The target is a putative survivin from Ixodidae, the hard ticks, possibly one domain of the protein.

Target sequence: MASEAPAKASTATLALSEIPSNLSQLSVLTLRTDMGMCRESNRLTSFARWPFQENCACTPAKMAQAGFYHCPIDNEPDLARCYVCFKELTGWEPDDDPVKEHARSMDCAFVQLRKTEADMTAREFLLLENARHRNRATKLKTVFDAMVEEKRRLVARAIAARRRKR

Starting minibinder: EILLDDDVVEEVEEFAEDSVEEAEELAKDKEDEKMVKIFKKMLKKMLKKIVKKYKKKGLSLKQFRDEMPKVNEFIDDFQIFLVL

Computed backbone of the complex, before any changes:
């Protein structure tokens, strides 16, 4: 069997999208010891099975420089996440520039700094870590509140179902 | 390699205070506030050890970054504790 051309639909694809799911957000919670993704070299290593290795704008090196690490899930083998703002992007195409795509997140401290790891001062590094901690806390609270609200809805439905019994 | 200087001590202290303020914002009741006070003491102790090591050895910025994961994990875990 001849190999297929995996890049066939690149021009028909919509812009990169975020994946809003409780499972992905819960994965961030459980990876609270997401060890060392503040280090560009560790982010680079995470892309070992990334689909776009060469001859593209979104190589592992470019992705890592832009603050992303690879965090694939079953249906999204190209899922990437920023280590500072936790923005998750999927639907990558070879011509996507990870710096440009990340810059759409104007609130991200990594984007606002506009530096690679090599150019950072100690102050800038600490400011990014503080931003990461704040962003992580916000995501934890959001996911936890959503889980509590879903539990409340399930309990209310169960109570209503019992009252409908004859 | 860039060696850390005395200005980094002030930056580390600001980082610690900001981290404590974030924890204070997450605290829901007086029991959490008590735990935040313990967190503050532990965090400052951890950071003082790192700064002391750097002053004695003249560690580079890269070496400073390599010491910070333990501190970051401690902060991350405490945030989970406060939220859950």
């Amino acid at each position: 069997m001849a190999s297929e051309a995996p890049a066939k639909a690149s021009t028909a694809t919509l812009a990169l999208s975020e994946i809003p799911s409780n499972l992905s957000q819960l994965s961030v919670l459980t990876l609270r010891t997401d060890m060392g993704m503040c280090r560009e070299s560790n982010r680079l290593t995470s892309f070992a099975r990334w689909p776009f290795q060469e001859n593209c704008a979104c190589t592992p090196a470019k992705m890592a420089q832009a603050g992303f690490y690879h965090c694939p899930i079953d249906n999204e083998p190209d899922l990437a996440r920023c280590y500072v703002c936790f923005k998750e992007l999927t639907g990558w195409e070879p011509d996507d520039d990870p710096v440009k795509e990340h810059a759409r997140s104007m609130d991200c401290a990594f984007v606002q700094l506009r530096k690679t790891e090599a150019d950072m001062t100690a102050r800038e590094f600490l400011l990014l870590e503080n931003a990461r901690h704040r962003n992580r806390a916000t995501k934890l609270k959001t996911v936890f509140d959503a889980m509590v609200e879903e539990k409340r809805r399930l309990v209310a439905r169960a109570i209503a179902a019992r009252r409908r019994k004859r | 390699e860039i060696l850390l200087d005395d200005d980094v001590v002030e930056e580390v202290e600001e980082f610690a205070e900001d981290s404590v303020e974030e924890a204070e914002e997450l605290a829901k009741d007086k029991e959490d506030e008590k735990m935040v006070k313990i967190f503050k003491k532990m965090l400052k102790k951890m950071l003082k050890k790192i700064v002391k090591k750097y002053k004695k050895k003249g560690l580079s910025l890269k070496q400073f970054r390599d010491e910070m994961p333990k501190v970051n994990e401690f902060i991350d875990d405490f945030q989970i504790f406060l939220v859950l």

All structures here are computed, and every verdict on binding comes from calculation rather than experiment.

## Positions 72 and 75

What does p.Asn72Ser/p.Ile75Val do to the template, the best design so far? Binder Asn72 hydrogen-bonds to target Glu129 and His133, and Ile75 rests against His133.

Predicted binding is far weaker. The variant has no reliable docked arrangement, so new contacts cannot be read; shortening both residues may remove support around His133.

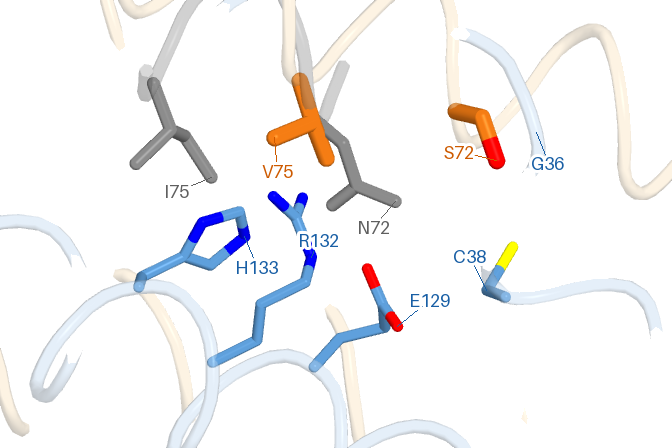
Edits p.Asn72Ser/p.Ile75Val overlaid on the template's pose near target Glu129 and His133, with old side chains gray, new ones orange and target residues blue. Here and below, any dashes link polar atoms that lie close in one sampled model; the text follows the consensus of the predictions, so the two can differ.

## Positions 18, 65, 75 and 80

How does p.Asp18Ile/p.Arg65Asn/p.Ile75Val/p.Ile80Asp fare? Binder Asp18 grazes target Asn130, Arg65 pairs with Glu117 and lies against Arg39 and Phe125, Ile75 meets His133, and Ile80 meets Arg32.

It underperforms in silico. Asp80 forms salt bridges with target Arg32 and Arg136, but Asn65 loses Glu117, and binder Phe64 and Met68 leave target Phe125. The lost packing may outweigh the new charge pairs.

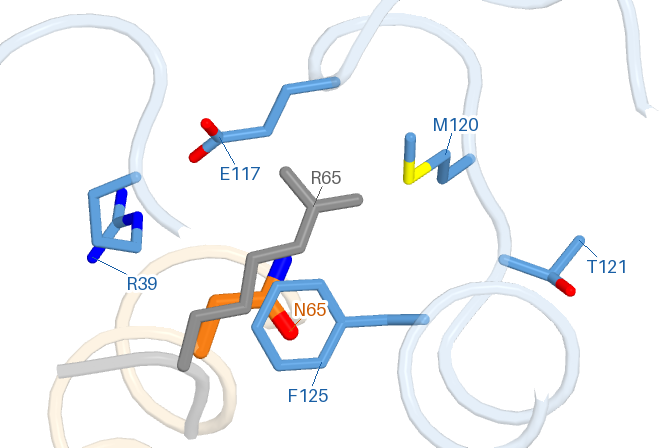
Edit p.Arg65Asn near target Arg39, Glu117 and Phe125.

## Positions 22 and 65

What follows from p.Glu22Gly/p.Arg65Met? Binder Glu22 and Arg65 form salt bridges with target Arg134 and Glu117, respectively.

The pair is predicted to be neutral. Gly22 makes no lasting contact, while Met65 keeps the packing against target Arg39, Glu117 and Phe125. Neither salt bridge appears essential here.

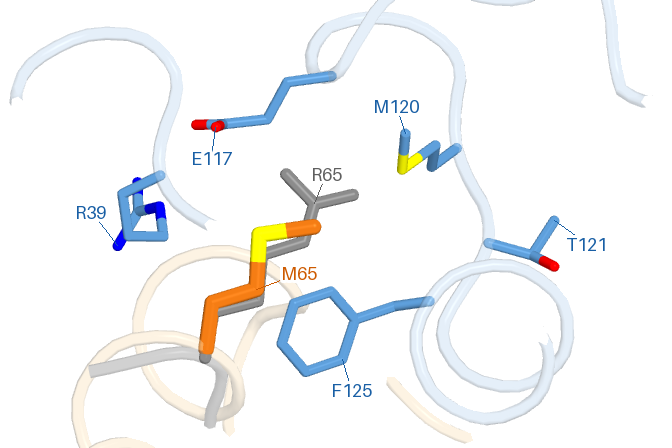
Edit p.Arg65Met near target Arg39, Glu117 and Phe125.

## Positions 15, 22, 76 and 83

What about p.Phe15Ile/p.Glu22Tyr/p.Asp76Glu/p.Val83Phe? Binder Phe15 spans target Leu126, Glu129, Asn130 and His133; Glu22 pairs with Arg134, Asp76 pairs with Arg132, and Val83 touches Leu140 and Phe144.

Predicted binding is about unchanged. Ile15 covers less surface, while Tyr22 and Phe83 reach more. Glu76 keeps its salt bridge but approaches the like-charged target Asp34, so gains and losses may cancel.

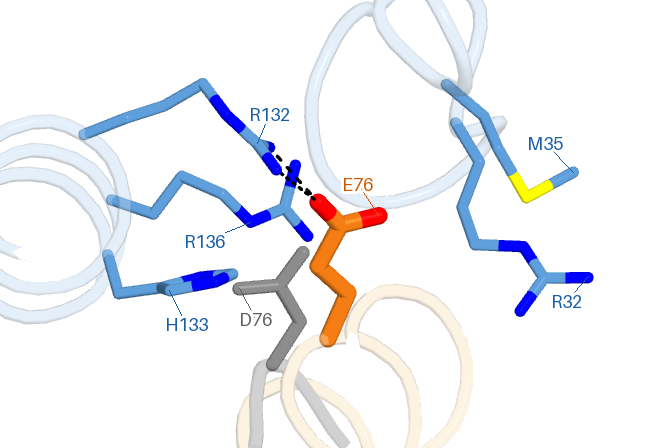
Edit p.Asp76Glu near target Arg132, His133 and Arg136.

## Positions 64 and 72

How does the template respond to p.Phe64Lys/p.Asn72Tyr? Binder Phe64 lies against target Phe125 and Leu126, and Asn72 bonds to Glu129 and His133.

These edits are expected to hurt badly. No dependable pose emerges. A charge on a nonpolar patch or a bulky ring in a snug polar site could each be responsible.

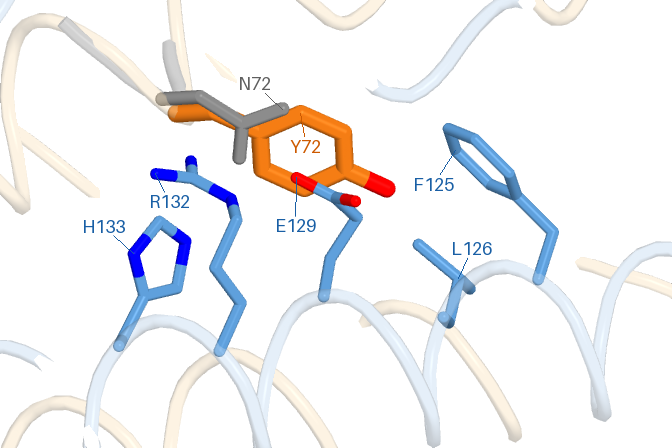
Edit p.Asn72Tyr overlaid on the template's pose near target Glu129, Arg132 and His133.

## Positions 62 and 83

Does p.Lys62Ser/p.Val83Leu change anything? Binder Lys62 sits near the like-charged target Arg39, and Val83 touches Leu140 and Phe144.

The variant performs much like the template in silico. Ser62 removes the like charge and Leu83 shifts to target Lys141. Any electrostatic relief may be offset by lost packing, including binder Phe64 against target Phe125.

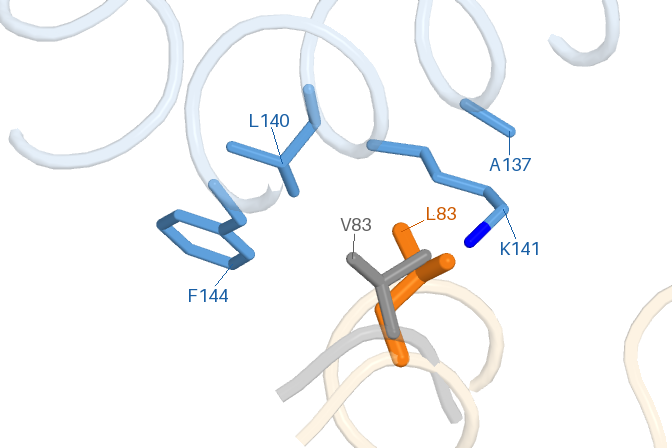
Edit p.Val83Leu near target Leu140, Lys141 and Phe144.

## Positions 66 and 83

What happens with p.Asp66Tyr/p.Val83Leu? Binder Asp66 forms a salt bridge with target Arg39, while Val83 meets Leu140 and Phe144.

Predicted binding is weaker. Leu83 keeps both contacts, but Tyr66 finds no steady partner, and binder Arg65 loses its bridge to target Glu117. Since Leu83 was tolerated in the previous trial, removing Asp66 is the likelier cause.

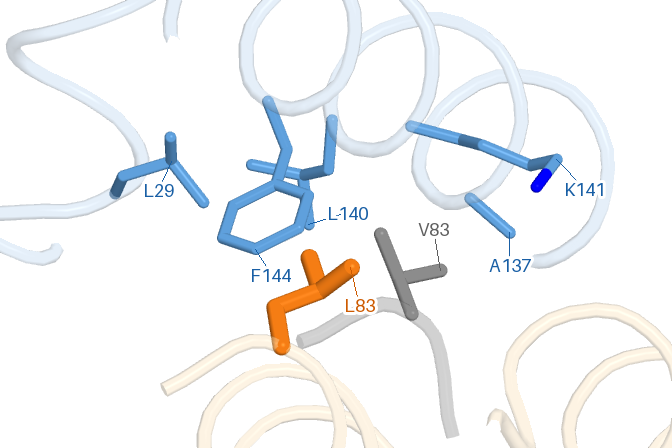
Edit p.Val83Leu near target Leu140 and Phe144.

## Positions 22 and 84

Where does p.Glu22Ile/p.Leu84Gln lead? Binder Glu22 pairs with target Arg134, and the terminal Leu84 leans on Phe144.

The variant outperforms in silico and becomes the template. Ile22 packs against target His133 and Arg134, binder Glu25 takes over the salt bridge, and Gln84 still meets target Phe144. Adding nonpolar contact while keeping a charge pair may explain the gain, though neither edit is tested alone.

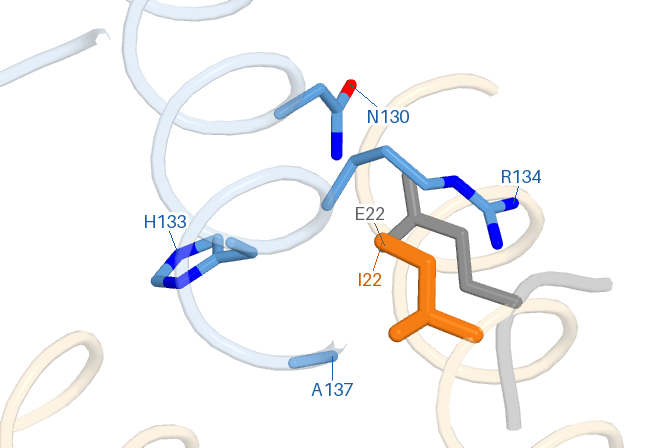
Edit p.Glu22Ile near target His133 and Arg134.

## Positions 68 and 76

What comes of p.Met68Ile/p.Asp76Ala? Binder Met68 rests on target Phe125. In this template, Asp76 bridges to target Arg132 and Arg136, bonds to His133 and touches Met35.

The pair is predicted to be beneficial and is carried forward. Ile68 holds target Phe125, Ala76 keeps Met35 but gives up its salt bridges, and binder Pro69 gains target Gly36 and Cys38. The helix may seat more closely, and avoid the cost of stripping water from an aspartate.

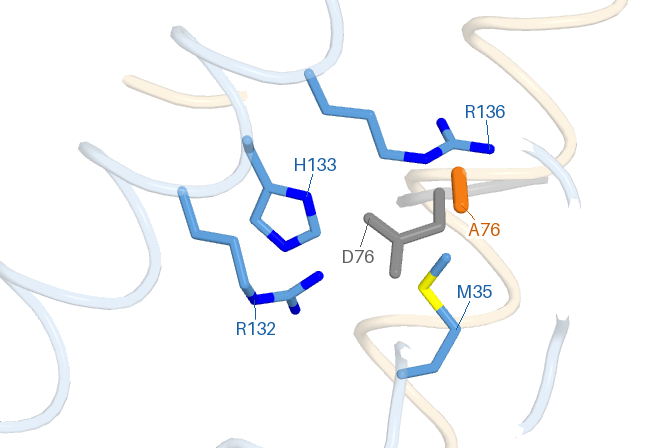
Edit p.Asp76Ala near target Met35, Arg132 and Arg136.

## Positions 15, 61, 75 and 79

What is the effect of p.Phe15Gln/p.Leu61Thr/p.Ile75Glu/p.Gln79Val? Binder Phe15 and Ile75 share target His133, with Phe15 also reaching Leu126. Leu61 touches target Ala122, and Gln79 bonds to Arg136 and the His133 backbone.

This set is expected to hurt. Gln15 retains only target His133, Thr61 loses contact, and Val79 trades hydrogen bonds for packing on target Thr30. A new bridge from Glu75 to target Arg136 apparently cannot compensate.

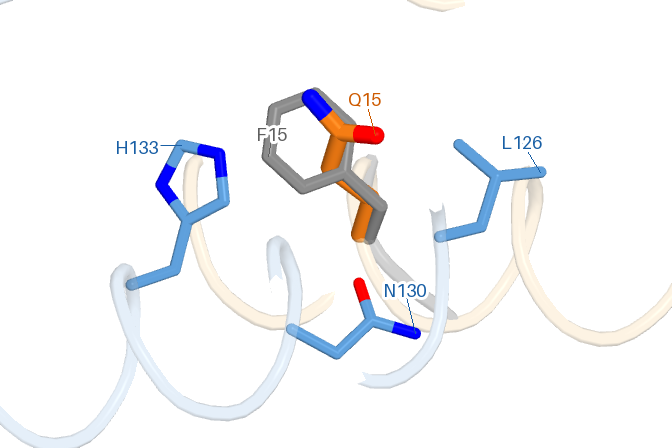
Edit p.Phe15Gln near target Leu126, Asn130 and His133, with the old binder overlaid on the new pose.

## Positions 64 and 65

How does p.Phe64Met/p.Arg65Ser compare? Binder Phe64 touches target Leu126. Arg65 lies along target Arg39 and Phe125, pairs with Glu117 and bonds to the backbone of Glu117 and Met120.

The predicted effect is neutral. Ser65 loses target Glu117 and Met120, but Met64 covers both Phe125 and Leu126, and binder Leu61 gains target Met120 and Phe125. This extra packing may make up the difference.

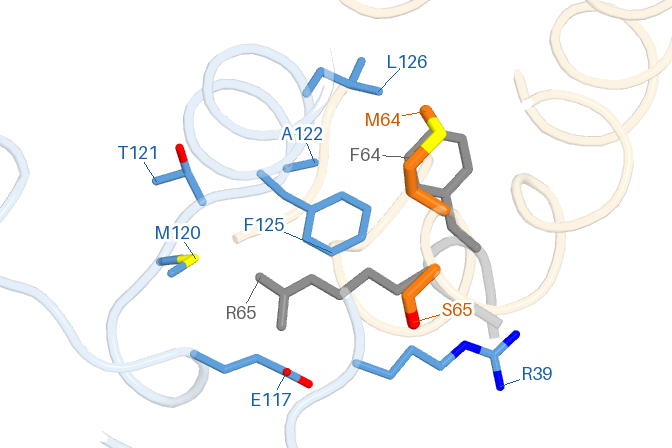
Edits p.Phe64Met/p.Arg65Ser near target Glu117, Phe125 and Leu126.

## Positions 11 and 65

And p.Glu11Gln/p.Arg65Trp? Binder Glu11 pairs with target Arg123, and Arg65 ties into Glu117 and Met120.

The variant underperforms by a wide margin in silico. Gln11 still touches target Arg123, while Trp65 lies against Arg39, Ala122, Phe125 and Leu126. Both salt bridges vanish, but since position 65 can do without one, the ring's bulk may matter more.

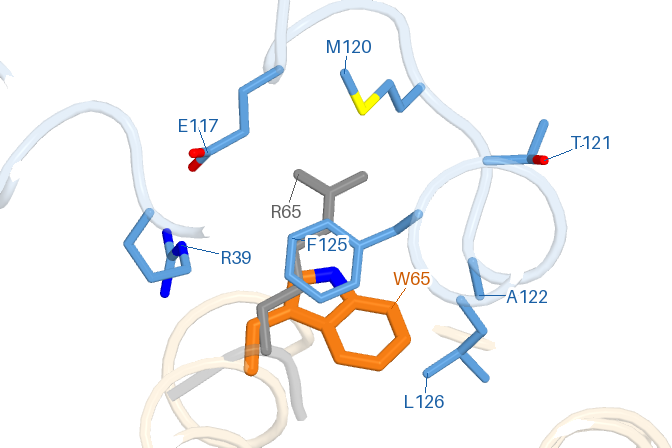
Edit p.Arg65Trp near target Arg39, Ala122, Phe125 and Leu126.

## Positions 21 and 64

What does p.Glu21Trp/p.Phe64Tyr bring? Binder Glu21 only brushes target Arg134, and Phe64 packs against Leu126.

Predicted binding is much weaker. Trp21 has no stable target contact, and Tyr64 merely skims target Ala122 and Leu126. Its hydroxyl may suit this nonpolar patch poorly, though Trp21 could contribute.

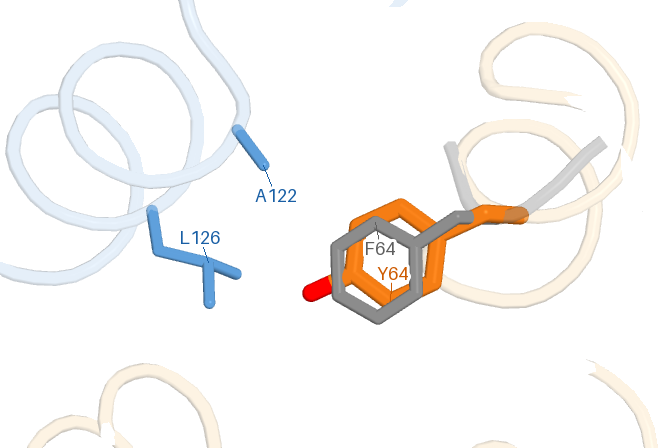
Edit p.Phe64Tyr near target Ala122 and Leu126.

## Positions 64, 65, 77 and 84

How does p.Phe64Tyr/p.Arg65Lys/p.Asp77His/p.Gln84Leu perform? Binder Phe64 meets target Leu126, Arg65 pairs with Glu117, Asp77 pairs with Arg32, and Gln84 touches Phe144.

The combination is predicted to be strongly deleterious. Leu84 keeps its contact, but Lys65 and His77 form no salt bridges, and Tyr64 again hardly reaches target Leu126. The repeat casts suspicion on tyrosine without isolating it.

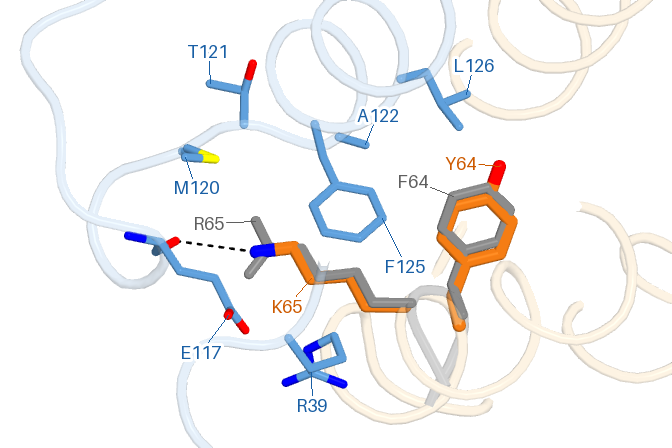
Edits p.Phe64Tyr/p.Arg65Lys near target Glu117, Phe125 and Leu126.

## Positions 22 and 65 revisited

What results from p.Ile22Glu/p.Arg65Leu? Binder Ile22 lies against target His133 and Arg134, and Arg65 engages Glu117, Met120, Arg39 and Phe125.

These edits are expected to hurt greatly. Glu22 regains the bridge to target Arg134 but leaves His133, and Leu65 keeps only Arg39 and Phe125. Reversing part of an earlier gain while losing the bonds at 65 plausibly compounds the cost.

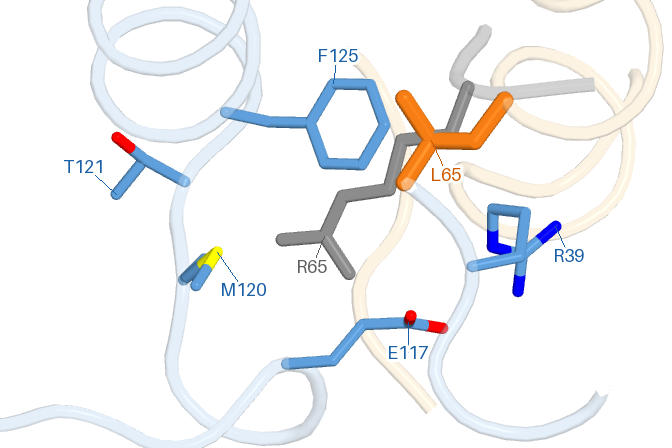
Edit p.Arg65Leu near target Arg39, Glu117 and Phe125.

## Positions 11, 19, 56 and 62

What does p.Glu11Pro/p.Ser19Gln/p.Lys56Thr/p.Lys62Gln yield? Binder Glu11 pairs with target Arg123, Ser19 bonds to Asn130, Lys56 has no steady contact, and the Lys62 backbone bonds to Arg39.

Predicted binding is stronger, and this variant becomes the template. Pro11 packs against target Arg123 while binder Glu10 picks up the salt bridge. Gln19 keeps target Asn130 and adds His133, Gln62 bonds to Arg39 without a like charge, and Thr56 stays clear of the target. Any of these may contribute.

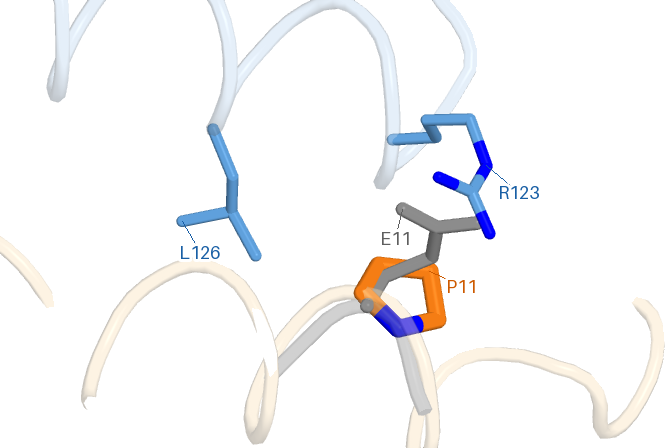
Edit p.Glu11Pro near target Arg123 and Leu126.

## The resulting design

The best design carries p.Glu11Pro/p.Ser19Gln/p.Glu22Ile/p.Lys56Thr/p.Lys62Gln/p.Met68Ile/p.Asp76Ala/p.Leu84Gln. It far outperforms the starting binder in silico, with a confidently modelled interface.

Final sequence: EILLDDDVVEPVEEFAEDQVEIAEELAKDKEDEKMVKIFKKMLKKMLKKIVKKYKTKGLSLQQFRDEIPKVNEFIADFQIFLVQ

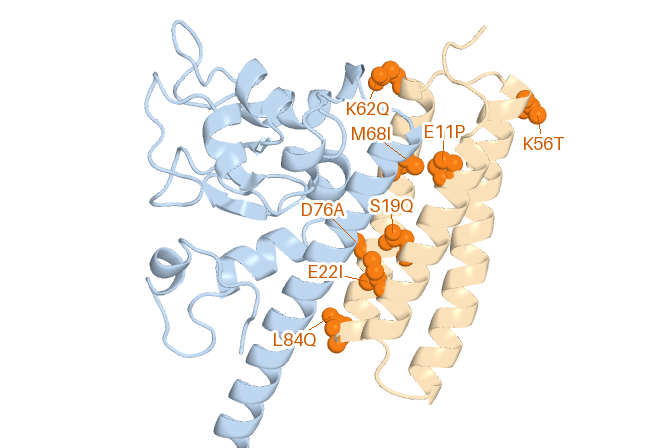
The final complex, with the target pale blue, the binder pale orange and side chains that differ from the start as orange spheres.

## What this target wants

The predictions favor nonpolar side chains from the binder's first and third helices: Phe15, Ile22 and Ile75 around target His133; Leu61, Phe64 (or methionine) and Ile68 along target Ala122, Phe125 and Leu126; and a hydrophobic residue at 83 near target Leu140 and Phe144. They also favor small Ala76 against target Met35, and hydrogen-bonding amides at binder 19, 62, 72 and 79.

In the best model, binder Glu10 and Glu14 pair with target Arg123, Glu25 with Arg134, Asp66 with Arg39, and Asp77 with Arg32. Arginine suits binder position 65, although methionine and serine each appear in neutral variants.

With the caveat that every edit came in a group, the predictions argue against lysine or tyrosine at 64, tryptophan or leucine at 65, replacing Asn72 or Asp66, and trading nonpolar packing for extra salt bridges.